Side-chain edits in a nanobody directed at the Algoriphagus ParE toxin

A tyrosine on one of the target's helices was the most distinctive residue of the site examined here, offering both an aromatic surface and a hydroxyl group. The target was the ParE toxin of the parDE type II toxin-antitoxin system from Algoriphagus, and the binder was a 121-residue nanobody. All structures and outcomes came from computation, and none was confirmed by experiment.

Target sequence: MNHQVLLKPEAEIDLREIFEWYDGKMLGLGDKFLEDFYSKINQVKNFPHSYQVHYKKFRFAFLTKFPVSIHFVIEERRVAVLGIFPTAGNPANWS

Starting nanobody: QVQLVETGGGLVQPGGSLRLSCTASGYFFSLYGMNWVRQAPGKGLEWLSGISHDGSSTYYVDSVKGRFTISRDNAKNTLYLQMNSLQPDDTAVYFCARAEGVGEVGDLAYWGQGTQVTVSS

The two are predicted to dock like this:
């Protein structure tokens, strides 16, 4: 049974900010970022335990095409996404 | 926080058409699949149609296939239902609804307040 993926409010804000930043660089680039995000979410959803624990209980999944990581924990029958962050550069560059 | 507001209902004669709209706010609309559900007078909820987050997949209950078309405009945070060949049996309150999980179409957790569609002469 696949785990349901839920975004915590902070993670949904992160995702929107990254989307808007890419779309602001080039119209349509935000959509390509979301495609990469969705591809990775589907992998996490199917095999959440295949991502090793890095710090305490946090696991990281890295997008394939964009320099962005998804930070999550596994809860009962759910994956809780706690944050979405660039893997290079300062978060301040996103606002 | 999640807000869904349906519009476009009304009175229409049999054989007529209506286009329903659902405007979403308080969440990142383009992350989630969306659905239309209706409730006829004195009856339970009936799921009608669903659409994936990017619009690439659409789903319909058999009774509305060929007559109803679900679509979405992610730039406007809006979900649509084009309803053609309406019959009295289509009289109901129509709701848009969102799944709880990212990438899910079903398992509906968030609902609008609905818009009335009445098909009668």
């Amino acid at each position: 049974m696949n785990h349901q993926v839920l975004l915590k409010p902070e993670a949904e804000i992160d995702l929107r900010e990254i989307f808007e930043w890419y779309d602001g660089k080039m119209l349509g680039l935000g959509d390509k970022f979301l495609e990469d995000f969705y591809s990775k979410i589907n992998q996490v959803k199917n095999f959440p335990h295949s991502y090793q624990v890095h710090y305490k209980k946090f696991r990281f999944a890295f997008l394939t095409k964009f320099p962005v990581s998804i930070h999550f924990v596994i809860e009962e029958r759910r994956v809780a996404v706690l944050g979405i962050f660039p893997t290079a550069g300062n978060p301040a560059n996103w606002s | 926080q999640v807000q869904l507001v349906e519009t476009g209902g009304g009175l229409v004669q049999p054989g007529g058409s209506l286009r329903l709209s659902c405007t979403a706010s308080g969440y990142f609309f383009s992350l989630y699949g969306m659905n239309w559900v209706r409730q006829a007078p004195g009856k339970g909820l009936e799921w009608l149609s669903g659409i994936s987050h990017d619009g690439s997949s659409t789903y319909y209950v058999d009774s509305v296939k060929g007559r109803f078309t679900i679509s979405r405009d992610n730039a406007k945070n809006t979900l649509y239902l084009q309803m053609n060949s309406l019959q009295p049996d289509d009289t109901a309150v129509y709701f848009c609804a969102r799944a709880e999980g990212v990438g899910e179409v079903g398992d509906l957790a968030y609902w609008g307040q609905g818009t009335q569609v009445t098909v009668s002469s």

Residues were numbered sequentially along each chain, without an antibody scheme, which made the target's tyrosine Tyr38. Each variant carried one edit to the reference, meaning the best design so far, and was compared with it. The first reference was the starting nanobody, which could not be placed reliably on the target.

H53L replaced a histidine in the binder's second binding loop, CDR2, with leucine. His53 had no assignable contacts at this stage. The reference was predicted to remain the better binder. The variant's placement was also uncertain, so no contact explained the cost of trading a polar ring for an aliphatic chain.

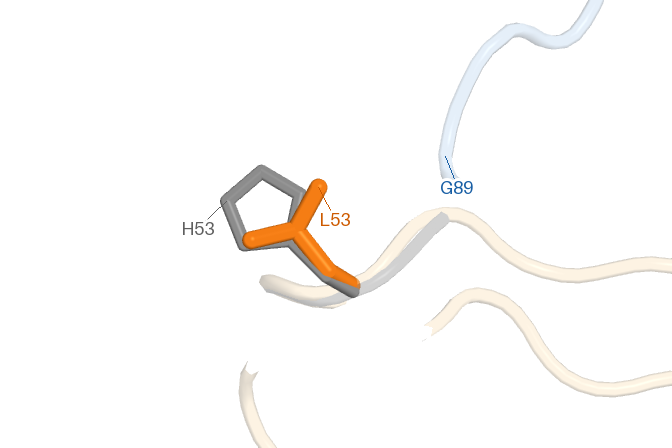
H53L, with the old binder overlaid on the new pose, the old side chain in gray, the new one in orange and target Gly89 in blue. Here and below, any dashes link polar atoms that lie close in one sampled model; the description keeps to bonds found in a majority of the models.

F28I put a branched aliphatic side chain in place of binder Phe28, a CDR1 residue whose partners were undefined. Its computed effect on binding was unfavorable. No dependable contacts emerged, although the result suggested that hydrophobic character alone did not substitute for the phenyl ring.

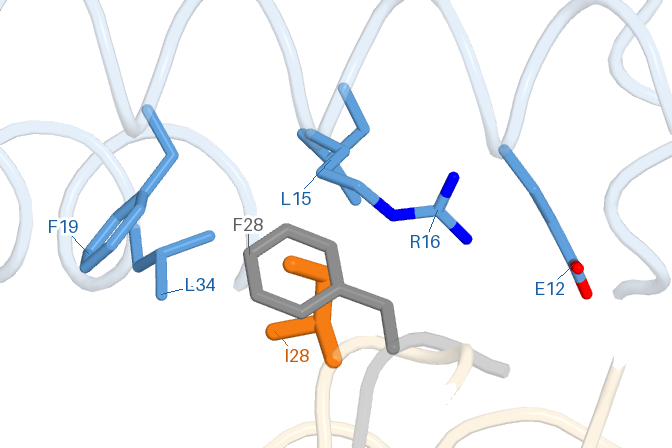
F28I, shown with target Glu12, Leu15, Arg16, Phe19 and Leu34.

Y32K exchanged binder Tyr32 in CDR1, also without known partners, for a flexible, positively charged lysine. The modelled grip on the target loosened. The complex stayed unresolved, and the loss of the ring could not be separated from the gain of a charge.

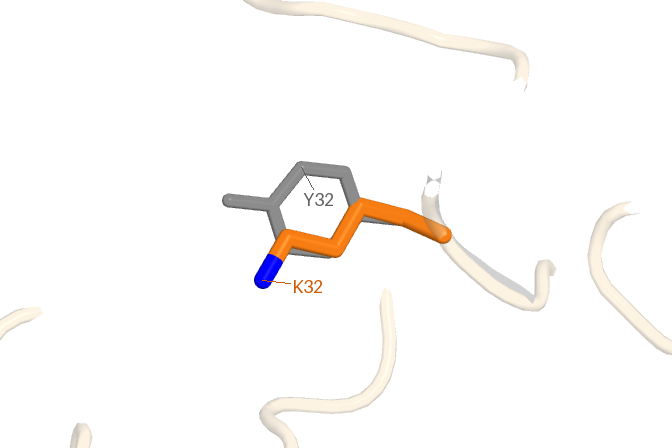
Y32K, with the old binder overlaid on the new pose and no target residue near enough to draw.

F29L substituted leucine for binder Phe29 in CDR1, whose contacts were likewise unknown. With this edit, the nanobody was expected to bind less well than the reference. Leucine is smaller and lacks a flat aromatic face, but without a reliable pose it was unclear whether this mattered to the interface or to the loop itself.

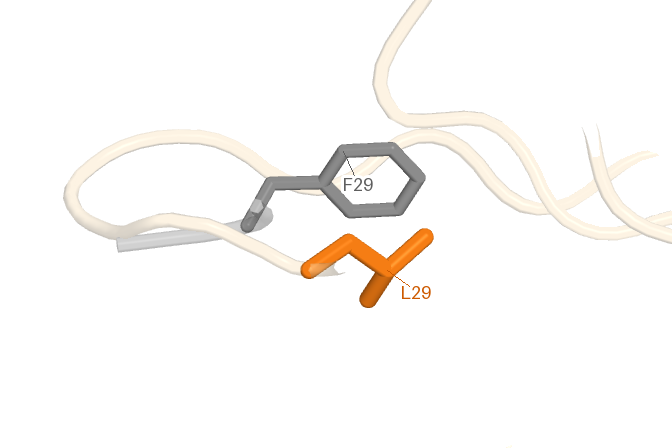
F29L, with no target residue within drawing distance.

H53V placed a short, branched valine at binder position 53, where the histidine still had no defined partner. The prediction for binding was unfavorable. The pose again gave no explanation, but neither aliphatic residue had served as well as histidine.

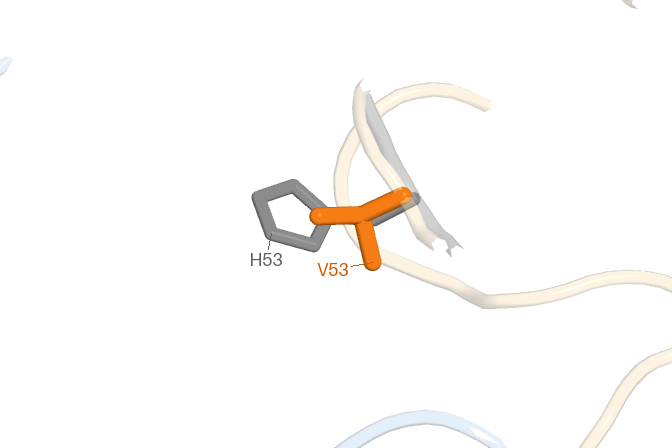
H53V, with the old binder overlaid on the new pose and no target residue close enough to show.

E104Y replaced binder Glu104 in CDR3, whose contacts could not be assigned, with a neutral aromatic residue. The predicted hold on the target weakened. Losing the negative charge or adding bulk might have been responsible, but the variant's placement was too doubtful to tell.

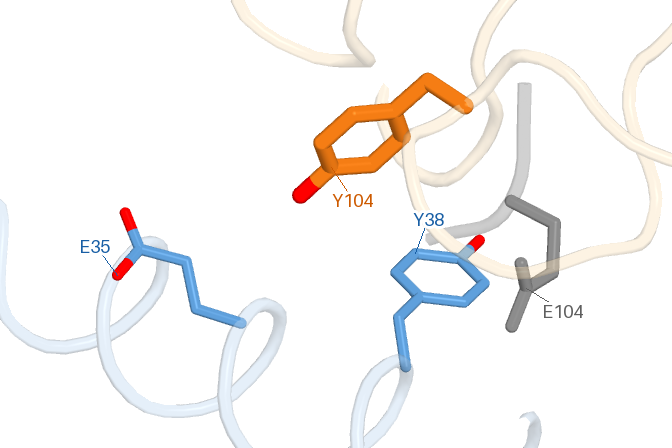
E104Y, with the old binder overlaid on the new pose, beside target Glu35 and Tyr38.

F28H swapped the phenyl ring of binder Phe28, still without established partners, for a smaller, more polar imidazole. The reference was computed to outperform this variant as a binder. No trustworthy contacts appeared. Taken with F28I, the result hinted that the position preferred a side chain that was both aromatic and nonpolar.

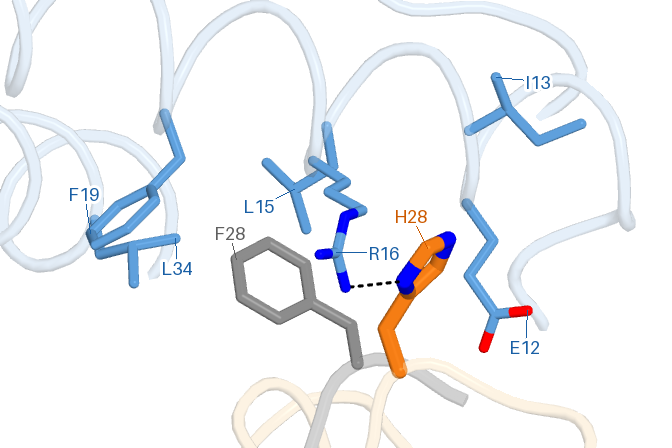
F28H, shown with target Glu12, Ile13, Leu15, Arg16, Phe19 and Leu34.

F28S reduced the same phenylalanine to a small, polar serine. The modelled effect on binding was unfavorable. The pose remained uncertain, but the outcome was consistent with a need for a large nonpolar ring. None of the edits up to this point was retained.

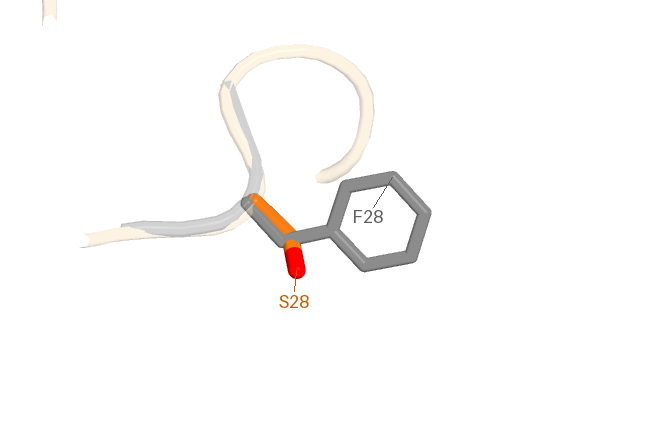
F28S, with the old binder overlaid on the new pose and no target residue in drawing range.

G101Y introduced a tyrosine at binder Gly101 in CDR3, which had no side chain and no assignable contacts. The predicted grip tightened, and the variant became the reference. The nanobody now adopted a well-defined pose, with Tyr101 lying against the target's strand residues Gln4, Val5 and Leu6. The ring probably supplied a broad surface to cover the strand, and replacing glycine may also have made the loop less mobile.

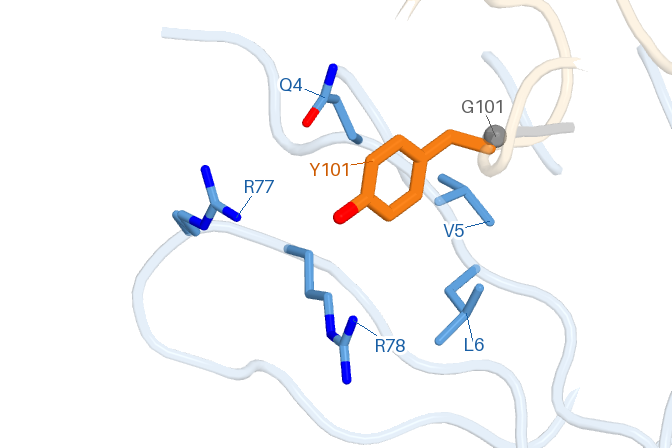
G101Y, shown with target Gln4, Val5, Leu6, Arg77 and Arg78.

F28Q put glutamine in place of binder Phe28, which in the new reference rested against target Leu15, Arg16, Phe19 and Leu34. The reference was predicted to be the better binder by a wide margin and was kept. The variant could no longer be placed reliably. A polar amide presumably suited this largely hydrophobic helical patch poorly, in keeping with the preference for phenylalanine over isoleucine, histidine and serine.

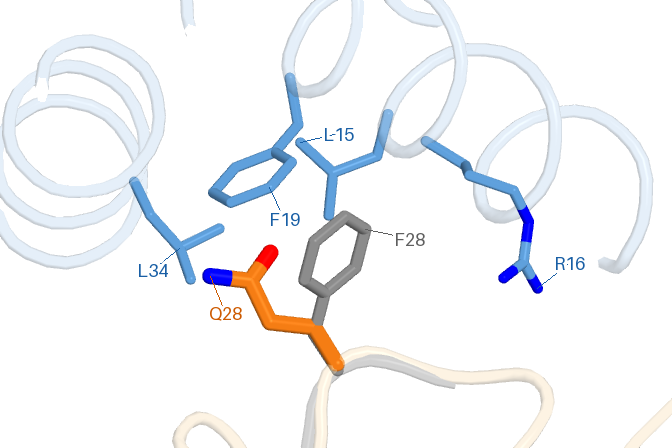
F28Q, with the variant overlaid on the earlier pose, beside target Leu15, Arg16, Phe19 and Leu34.

E104D removed one methylene group from binder Glu104, which touched target Gln4 and formed a salt bridge with target Lys45. The computed effect on binding was strongly unfavorable, and the edit was dropped. The defined pose was lost even though the charge was preserved. Together with E104Y, this suggested that pairing with Lys45 called for both a negative charge and the reach of glutamate.

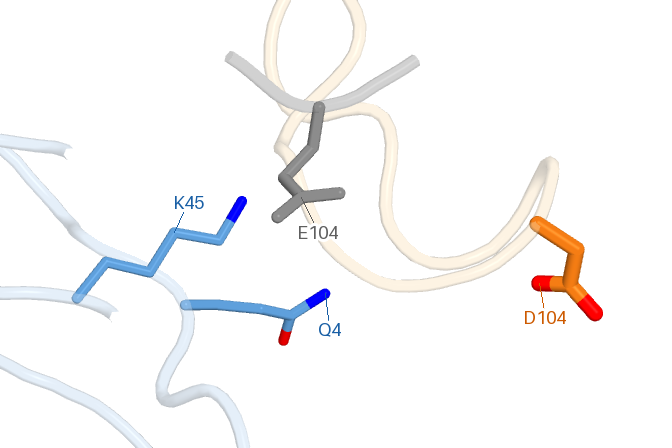
E104D, with the variant overlaid on the earlier pose, beside target Gln4 and Lys45.

Y101E substituted glutamate for binder Tyr101, which covered target Gln4, Val5 and Leu6. The modelled grip loosened, so tyrosine stayed. Glu101 touched only Gln4. Elsewhere, binder Tyr32 gained a contact with target Glu12, while binder Asp107 lost its hydrogen bond to target Gln4. Like glycine, glutamate apparently lacked the surface needed to cover the strand, and the lost hydrogen bond may have added to the cost.

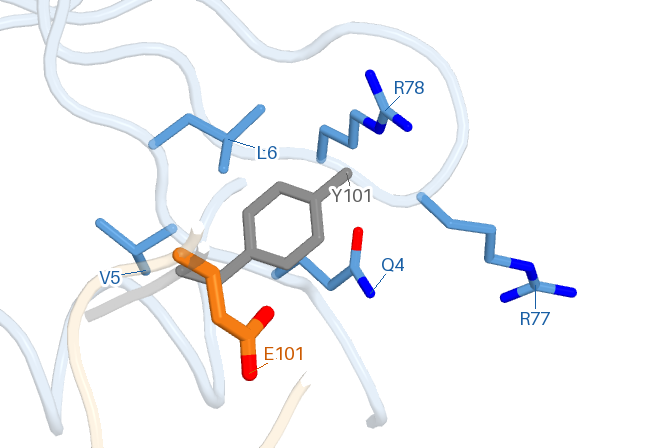
Y101E, shown with target Gln4, Val5, Leu6, Arg77 and Arg78.

V102I added one carbon to binder Val102 in CDR3. The valine shared a backbone-to-backbone hydrogen bond with target Val5 and sat among target Val5, Leu7, Tyr38 and Ile41. The variant was predicted to outperform the reference as a binder and replaced it. Ile102 preserved these interactions and also reached target Phe37. The longer side chain probably filled the hydrophobic space between strand and helix more completely, while keeping the beta branching that suits an extended backbone.

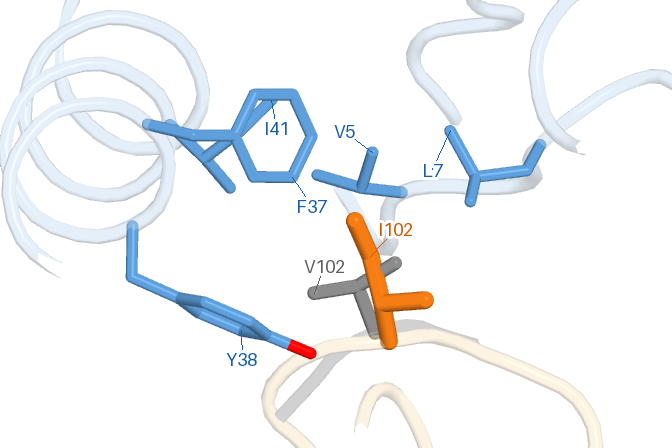
V102I, shown with target Val5, Leu7, Phe37, Tyr38 and Ile41.

H53G removed the side chain of binder His53, which leaned against target Tyr38. The predicted effect on binding was unfavorable, and histidine was retained. Gly53 made no consistent contact with the target. Since leucine and valine had also fallen short in the starting background, a ring may have suited the tyrosine better than aliphatic bulk or an empty space.

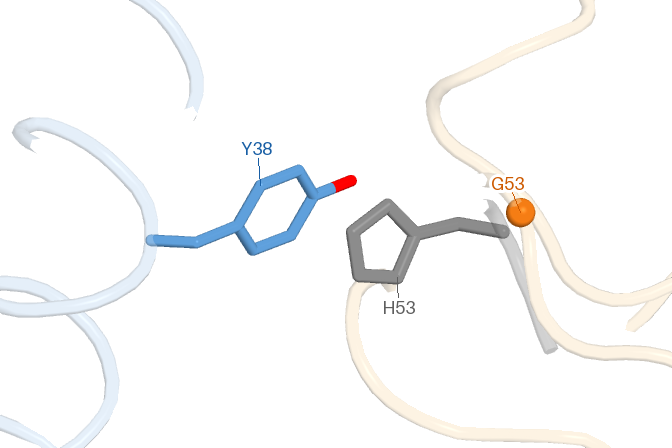
H53G, shown with target Tyr38.

L31I moved the side-chain branch of binder Leu31 in CDR1 closer to the backbone. The leucine touched target Leu15 and Tyr38, and its backbone formed a hydrogen bond with Tyr38. The computed grip tightened, and the edit was carried forward. Ile31 kept those interactions and added target Leu34. Because the two residues are isomers, the gain more likely reflected a better-fitting shape than a change in size.

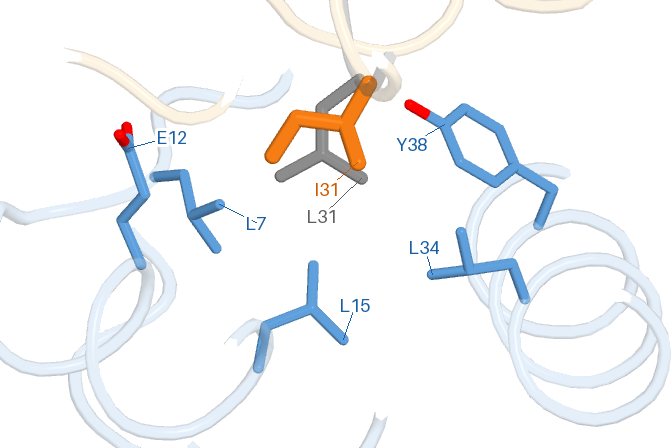
L31I, shown with target Leu7, Glu12, Leu15, Leu34 and Tyr38.

S30I placed a larger, nonpolar side chain at binder Ser30 in CDR1, which had no persistent contact with the target. The variant was expected to bind better than the reference and took its place. Ile30 met target Phe19 and Leu34, probably extending the nanobody's coverage of the hydrophobic patch already engaged by its Phe28 and Ile31.

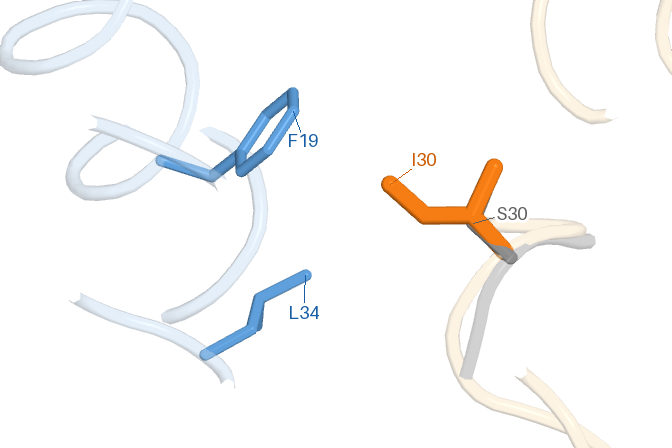
S30I, shown with target Phe19 and Leu34.

The best design overall combined S30I, L31I, G101Y and V102I. It ranked far above the starting nanobody in predicted binding, and its interface was modelled with confidence.

Final sequence: QVQLVETGGGLVQPGGSLRLSCTASGYFFIIYGMNWVRQAPGKGLEWLSGISHDGSSTYYVDSVKGRFTISRDNAKNTLYLQMNSLQPDDTAVYFCARAEYIGEVGDLAYWGQGTQVTVSS

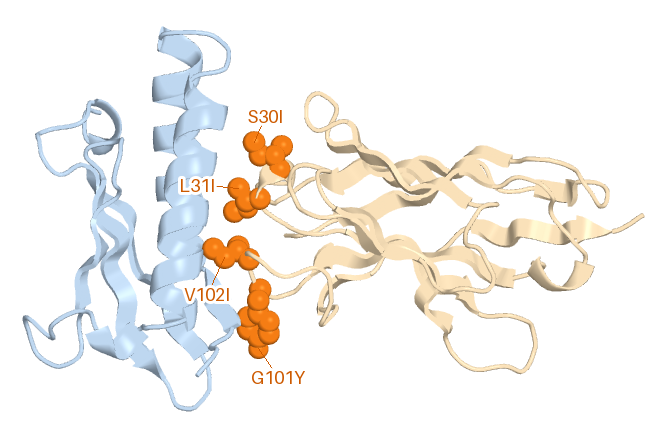
The whole final complex, with the target in pale blue, the binder in pale orange and the side chains that differ from the start as orange spheres.

The predictions favored a binder that covered both the target's hydrophobic helical face and the neighboring strand. On the helices, they favored a nonpolar aromatic ring at binder position 28 and isoleucines at 30 and 31, which together covered target Leu15, Phe19, Leu34 and Tyr38, along with histidine at 53 against Tyr38. Along the strand, they favored a broad tyrosine at 101 and an isoleucine at 102 that paired its backbone with target Val5 and reached target Phe37. Polar contacts completed the modelled interface: binder Glu104 paired with target Lys45, binder Asp107 hydrogen-bonded to target Gln4, and binder Tyr32 and the Phe28 backbone hydrogen-bonded to target Glu12.

The predictions disfavored aliphatic or polar replacements for binder Phe28, aliphatic residues or glycine at 53, glycine or glutamate at 101, and a shorter acid or a neutral aromatic at 104. They also favored keeping Phe29 over leucine and Tyr32 over lysine, although those comparisons were made without a reliable pose.